Student: The target is imidazole glycerol phosphate synthase subunit HisH, from Myxococcota.

Target sequence: MARELTLVDAGHGNLESVERAFVQVGASVKMSNDPDAIARSRMVVLAGQGVFGPAVGRIVEGALGEALRMVIQRGDPFLGISIGMQLLFDGSQESDGVEGLHVLPGRCKRFPGDMVLREREHERRMKVPHMGWNNVEPSGEHYYFVHSYYVEPDRQSDVMWTAKYANIVFAAAVNRDNVYGCQFHPEKSQQAGLRFLRAFLLGGKAG

Starting minibinder: MTLEEMVEELARMLKELAEAPEEEKEDLIDDLNDFLFEVFFQMDAIYESMSEEGKRLFDEFADENPQYSGLRPAHQ

All structures and binding changes here are computed predictions, not measurements.

What's the verdict on the binder mutation L71→S?

Tutor: Unfavorable: much weaker predicted binding. L71, in helix 4, rests against the target's Y144, and with serine the binder has no reliable placement. A small polar side chain probably cannot replace that hydrophobic contact. The starting design remains the template.

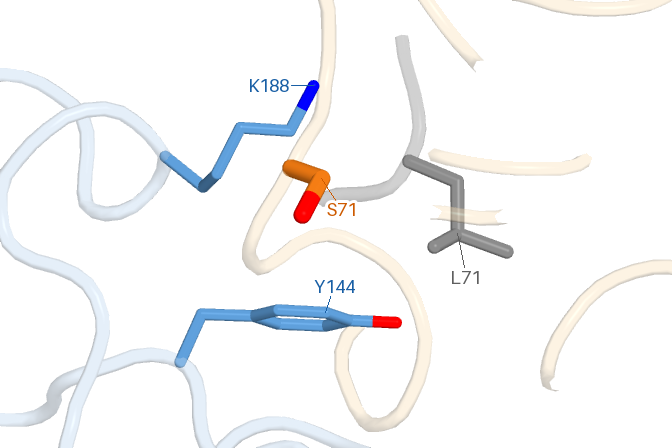
L71→S overlaid on the earlier pose, with the old side chain gray, the new one orange and target Y144 and K188 blue. Dashes in these pictures mark polar contacts in a single prediction; the text counts only contacts that most of the models share.

Student: Will N33→H let the binder engage more strongly?

Tutor: Yes, more strongly, as modelled. In helix 2, asparagine only grazes target K127 and M131. Histidine packs against them and P129, and hydrogen-bonds to P129's backbone, so its ring seems to fill this spot better. Binder Q67 also gains a hydrogen bond to M131's backbone. This becomes the template.

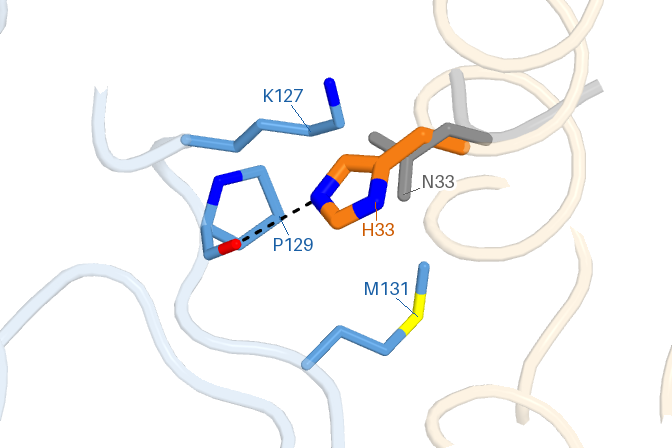
N33→H beside target K127, P129 and M131.

Student: Does Q67→I favor or disfavor binding?

Tutor: It heavily disfavors predicted binding. Q67, in helix 4, hydrogen-bonds to target M131's backbone and, through its own backbone, to target Y144. Isoleucine leaves the pose uncertain, perhaps because a branched, nonpolar side chain suits this polar contact poorly.

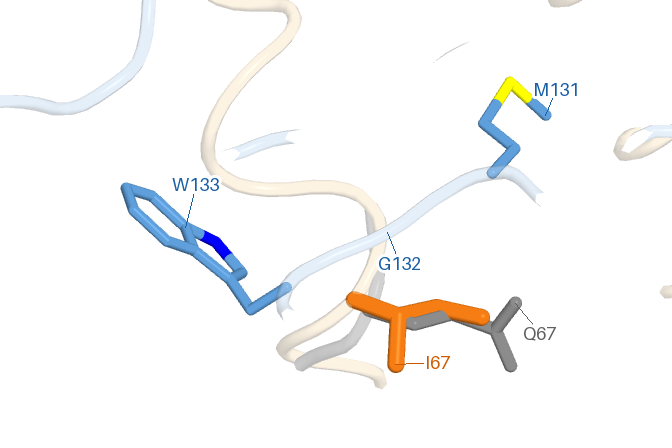
Q67→I near target M131, G132 and W133.

Student: Should D44→K with L71→P be avoided?

Tutor: Yes, predicted binding drops sharply, and no dependable pose emerges. D44 forms salt bridges with target R20 and K188, which lysine would likely repel. L71 packs against target M131 and Y144, and proline could distort its helix. Either mutation might be responsible.

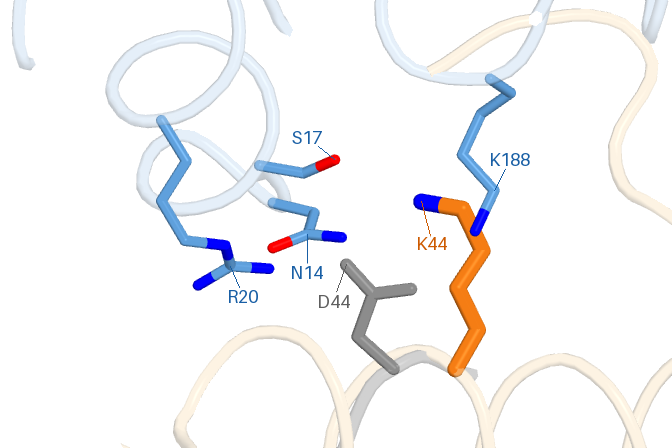
D44→K overlaid on the earlier pose, with target N14, S17, R20 and K188.

Student: What's the verdict on S69→Q?

Tutor: Unfavorable: computed binding is far weaker. Serine hydrogen-bonds to target W133, whereas the glutamine design cannot be placed with confidence. Glutamine is also polar, so its length may be the problem.

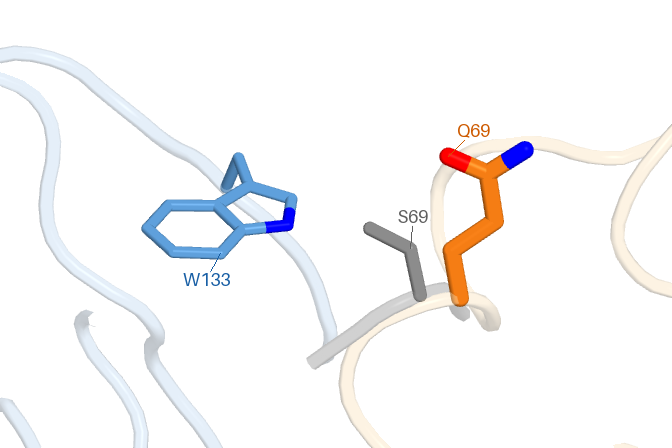
S69→Q beside target W133.

Student: Will L71→Y strengthen engagement?

Tutor: No, it is expected to weaken it greatly. Leucine's fit against target M131 and Y144 gives way to an uncertain pose. Since serine also fares badly, the site seems to need a medium-sized hydrophobic residue.

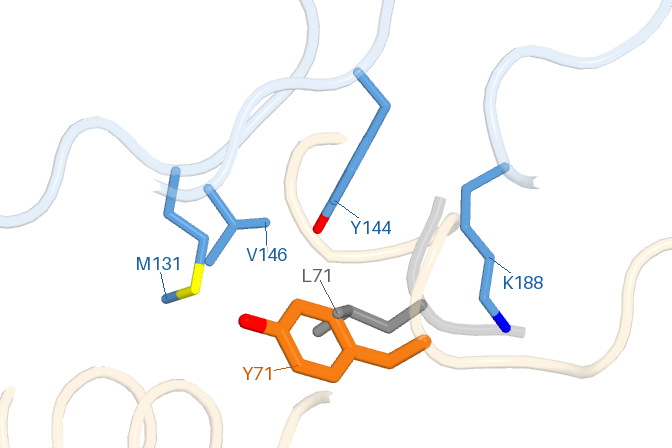
L71→Y among target M131, Y144, V146 and K188.

Student: How does Y68→Q bear on binding?

Tutor: It strongly disfavors binding in the model. Tyrosine lies against target M131, and glutamine yields no convincing complex. Aromatic rings pair well with methionine, which may explain the loss.

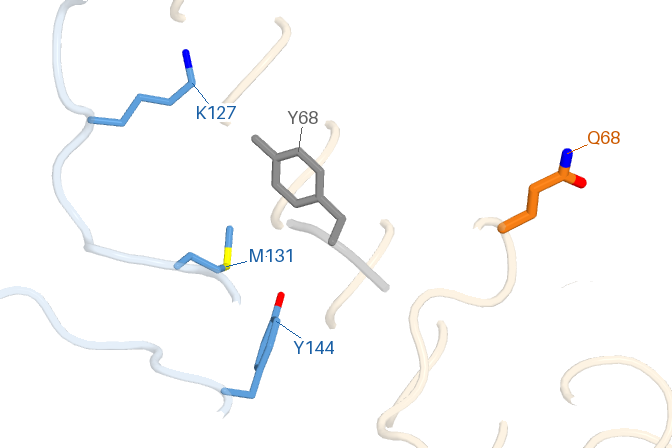
Y68→Q overlaid on the earlier pose, with target K127, M131 and Y144.

Student: Should H33→Q be avoided?

Tutor: Yes, predicted binding drops. Glutamine keeps the hydrogen bond to target P129's backbone and the contacts with K127 and M131, but stops packing against P129. That suggests the ring's fit against proline matters. The template still carries only N33→H.

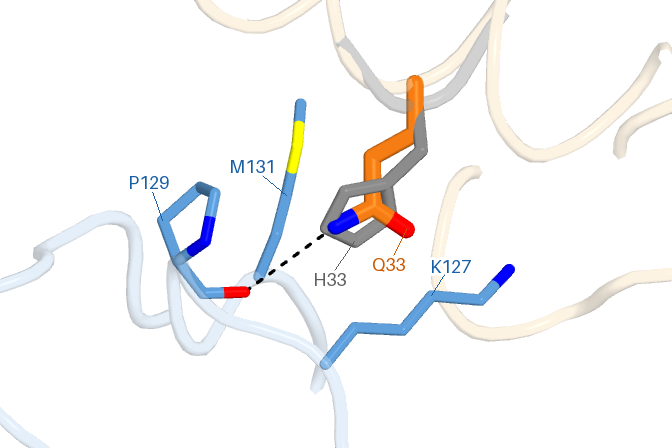
H33→Q beside target K127, P129 and M131.

Student: What's the verdict on F37→Y?

Tutor: Favorable: stronger predicted binding. Either ring reaches from helix 2 to target P129 and V146, so the contacts don't explain the gain. Y37 joins the template.

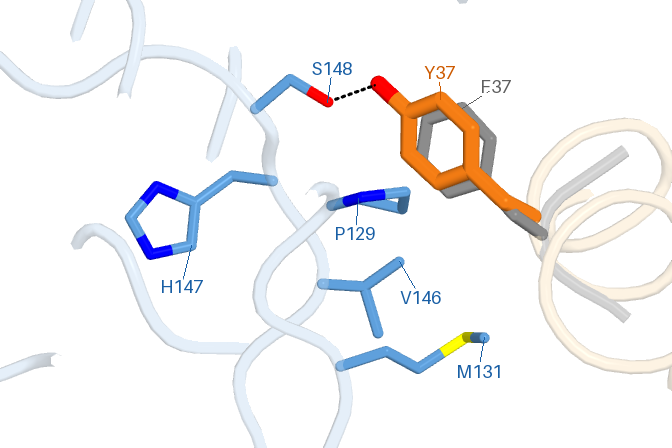
F37→Y near target P129, M131 and V146.

Student: Will F41→Q make the binder hold more tightly?

Tutor: Yes, according to the prediction. Glutamine packs against target Q49, as phenylalanine does. An amide may suit that polar neighbor better, though no new hydrogen bond appears. Q41 is carried forward.

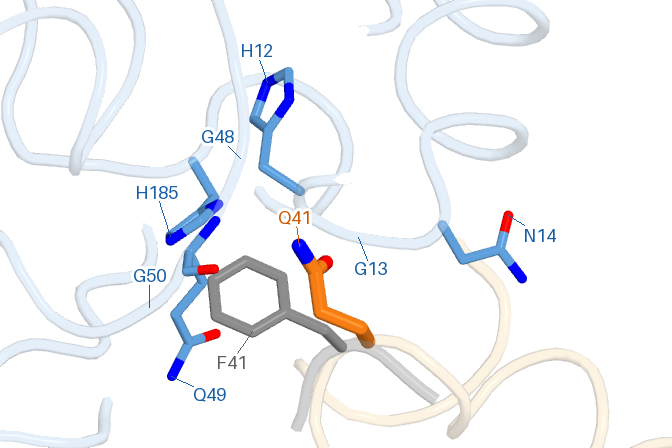
F41→Q near target G13, N14, G48 and Q49.

Student: Does Q67→H help or hinder?

Tutor: It hinders modelled binding. Histidine retains the backbone hydrogen bond to target Y144 but loses glutamine's bond to M131. New contacts elsewhere, including binder L36 against M131, apparently don't compensate, so Q67 stays.

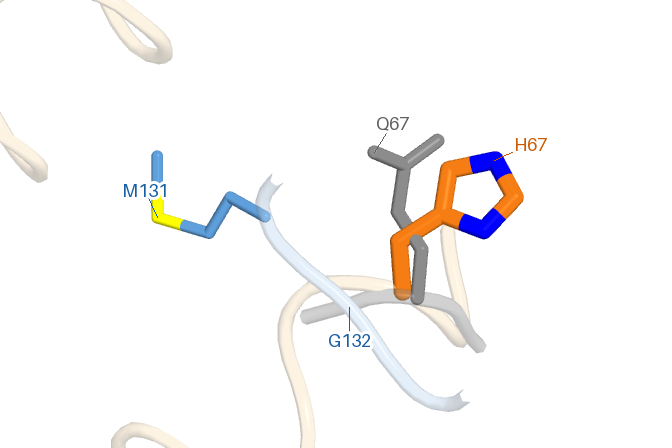
Q67→H beside target M131 and G132.

Student: Should A74→S be avoided?

Tutor: Not necessarily; it's predicted to be neutral. This loop residue trades a backbone hydrogen bond with target Q190 for a bond to target E187's backbone, while binder R72 loses its bond to target K188. The changes may offset each other, and the template keeps alanine.

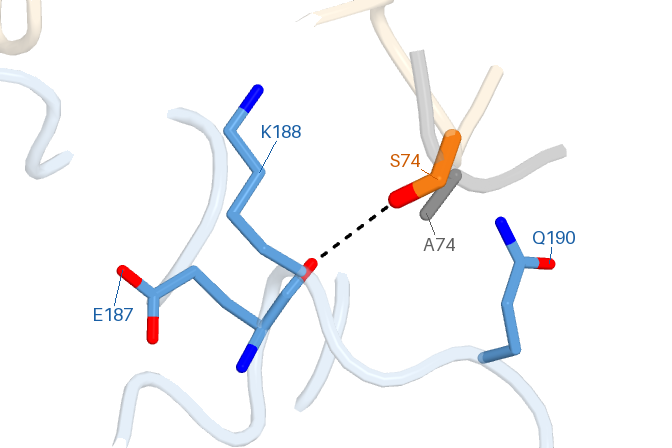
A74→S near target E187, K188 and Q190.

Student: What's the verdict on Y37→F with E48→D?

Tutor: Favorable: stronger computed binding. The restored phenylalanine still meets target P129 and V146, and neither acid at binder position 48 touches the target consistently. Binder D44 gains a hydrogen bond to target N14, which may help, but neither mutation can be credited alone. Both enter the template.

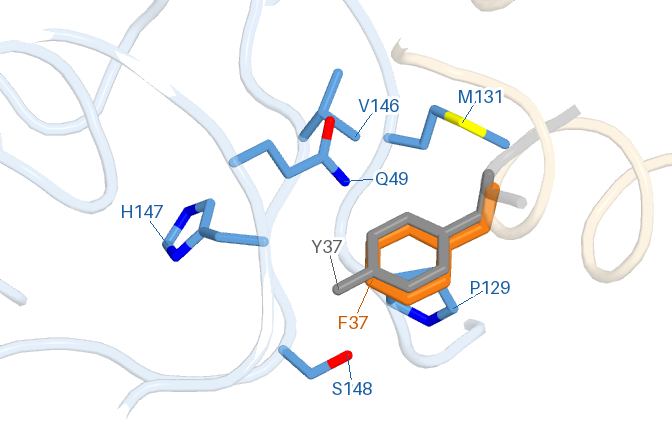
Y37→F near target Q49, P129, M131 and V146.

Student: Will Q42→N strengthen the interaction?

Tutor: No, predicted strength is about the same. Glutamine, in helix 2, has no lasting target contact. Asparagine brushes target N14, while binder D44 loses its bond to that residue. Q42 stays.

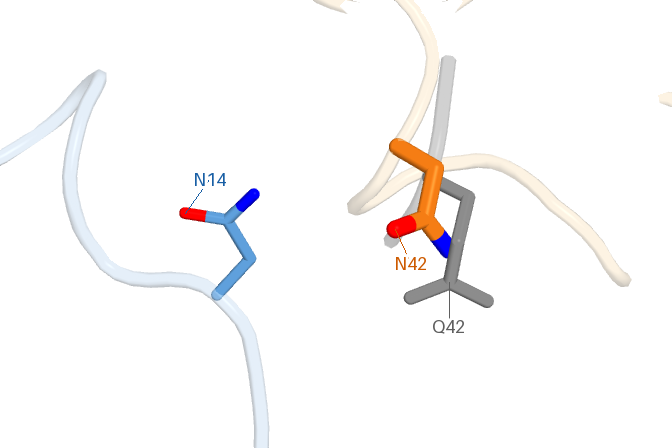
Q42→N beside target N14.

Student: On this template, does A74→S favor or disfavor binding?

Tutor: Neither, in the model. Alanine skims target E187 and K188, and serine skims S17 and E187. Such light contacts probably contribute little, and the template is unchanged.

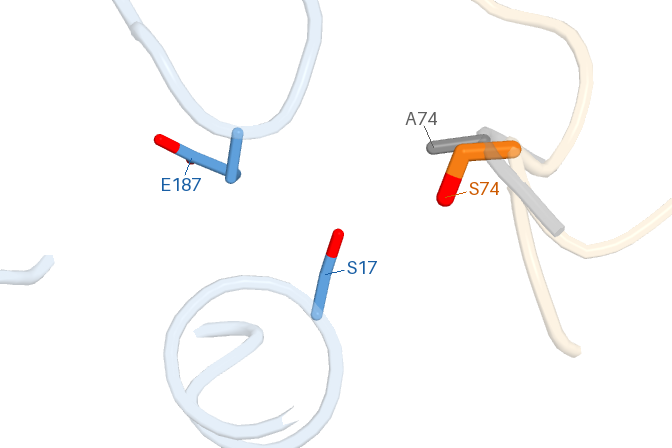
A74→S near target S17 and E187.

Student: Should Q67→E with H75→Y be avoided?

Tutor: No, the pair boosts predicted binding. E67 keeps the backbone bond to target Y144 but loses the bond to M131. In the binder's tail, H75 leans on target R20, whereas Y75 packs against A21 and L194, a hydrophobic patch that plausibly suits its larger ring. Binder L71 and A74 also gain contacts with target K188, though D44's bond to target N14 goes. The mutations' effects can't be separated, and both are kept.

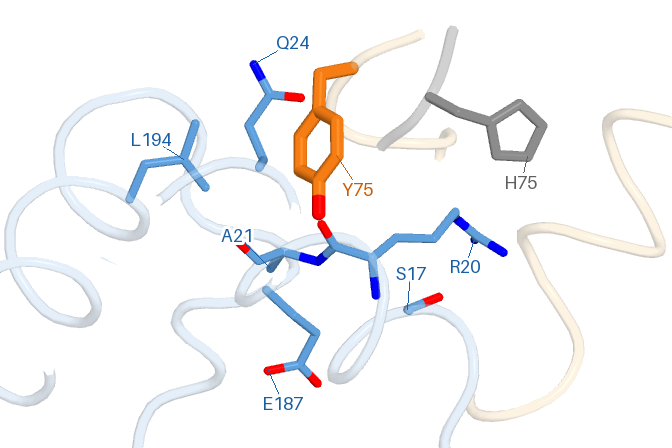
H75→Y near target R20, A21, Q24 and L194.

Student: What's the verdict on E67→S?

Tutor: Indifferent: no real predicted change. Serine preserves the backbone hydrogen bond to target Y144, suggesting that glutamate's charge is dispensable. Neither residue bonds to target M131, so isoleucine and histidine may suffer more from their shapes than from lacking that bond. E67 stays.

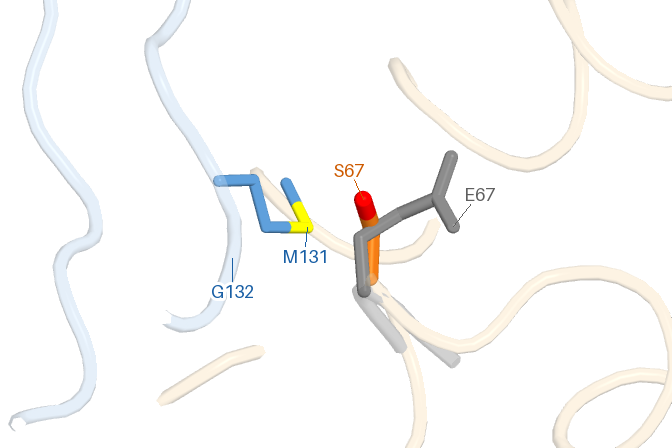
E67→S beside target M131 and G132.

Student: Will F40→W with G70→M let the binder engage more strongly?

Tutor: No, far less strongly, as computed. Tryptophan keeps phenylalanine's packing against target Q49, V146, H185 and K188 and adds a hydrogen bond to Q49. Methionine presses against target W133, Y144 and Q190, where glycine makes little contact. However, binder D44 and S69 lose their hydrogen bonds to target S17 and W133 respectively, and binder L71 leaves target M131. Extra bulk at either position may dislodge these interactions, and neither mutation is kept.

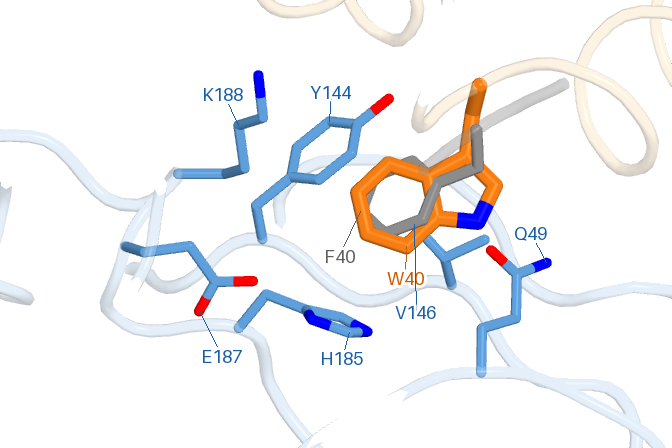
F40→W among target Q49, V146, H185 and K188.

Student: Which design is best overall?

Tutor: The one carrying N33→H, F41→Q, E48→D, Q67→E and H75→Y, predicted to bind far better than the start.

Its sequence: MTLEEMVEELARMLKELAEAPEEEKEDLIDDLHDFLFEVFQQMDAIYDSMSEEGKRLFDEFADENPEYSGLRPAYQ

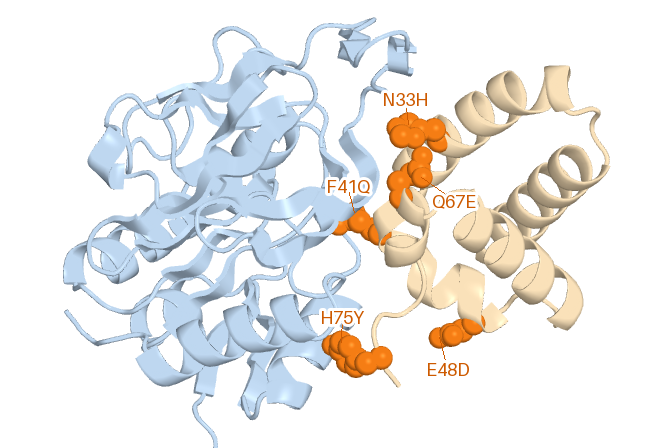
The final complex, with the target pale blue, the binder pale orange and side chains that differ from the start as orange spheres.

Student: What does this target want from a binder?

Tutor: On binder helix 2, the predictions favor histidine at 33 against target P129, an aromatic ring at 37 over P129 and V146, and glutamine at 41 beside Q49. The best design also retains F40 against target V146 and H185, and acids facing positive charges: D30 at target R125 and K127, and D44 at R20 and K188.

On helix 4, they favor tyrosine at 68 against target M131, a small hydrogen-bonding serine at 69 for W133, and leucine at 71 against M131 and Y144. Glutamate or serine serves at 67, alongside a tyrosine at 75 reaching target A21 and L194.

They disfavor isoleucine or histidine at 67, glutamine at 33, 68 or 69, and serine or tyrosine at 71. They also argue against D44→K with L71→P, and against the bulky pair F40→W and G70→M, whose added contacts come with the loss of existing ones.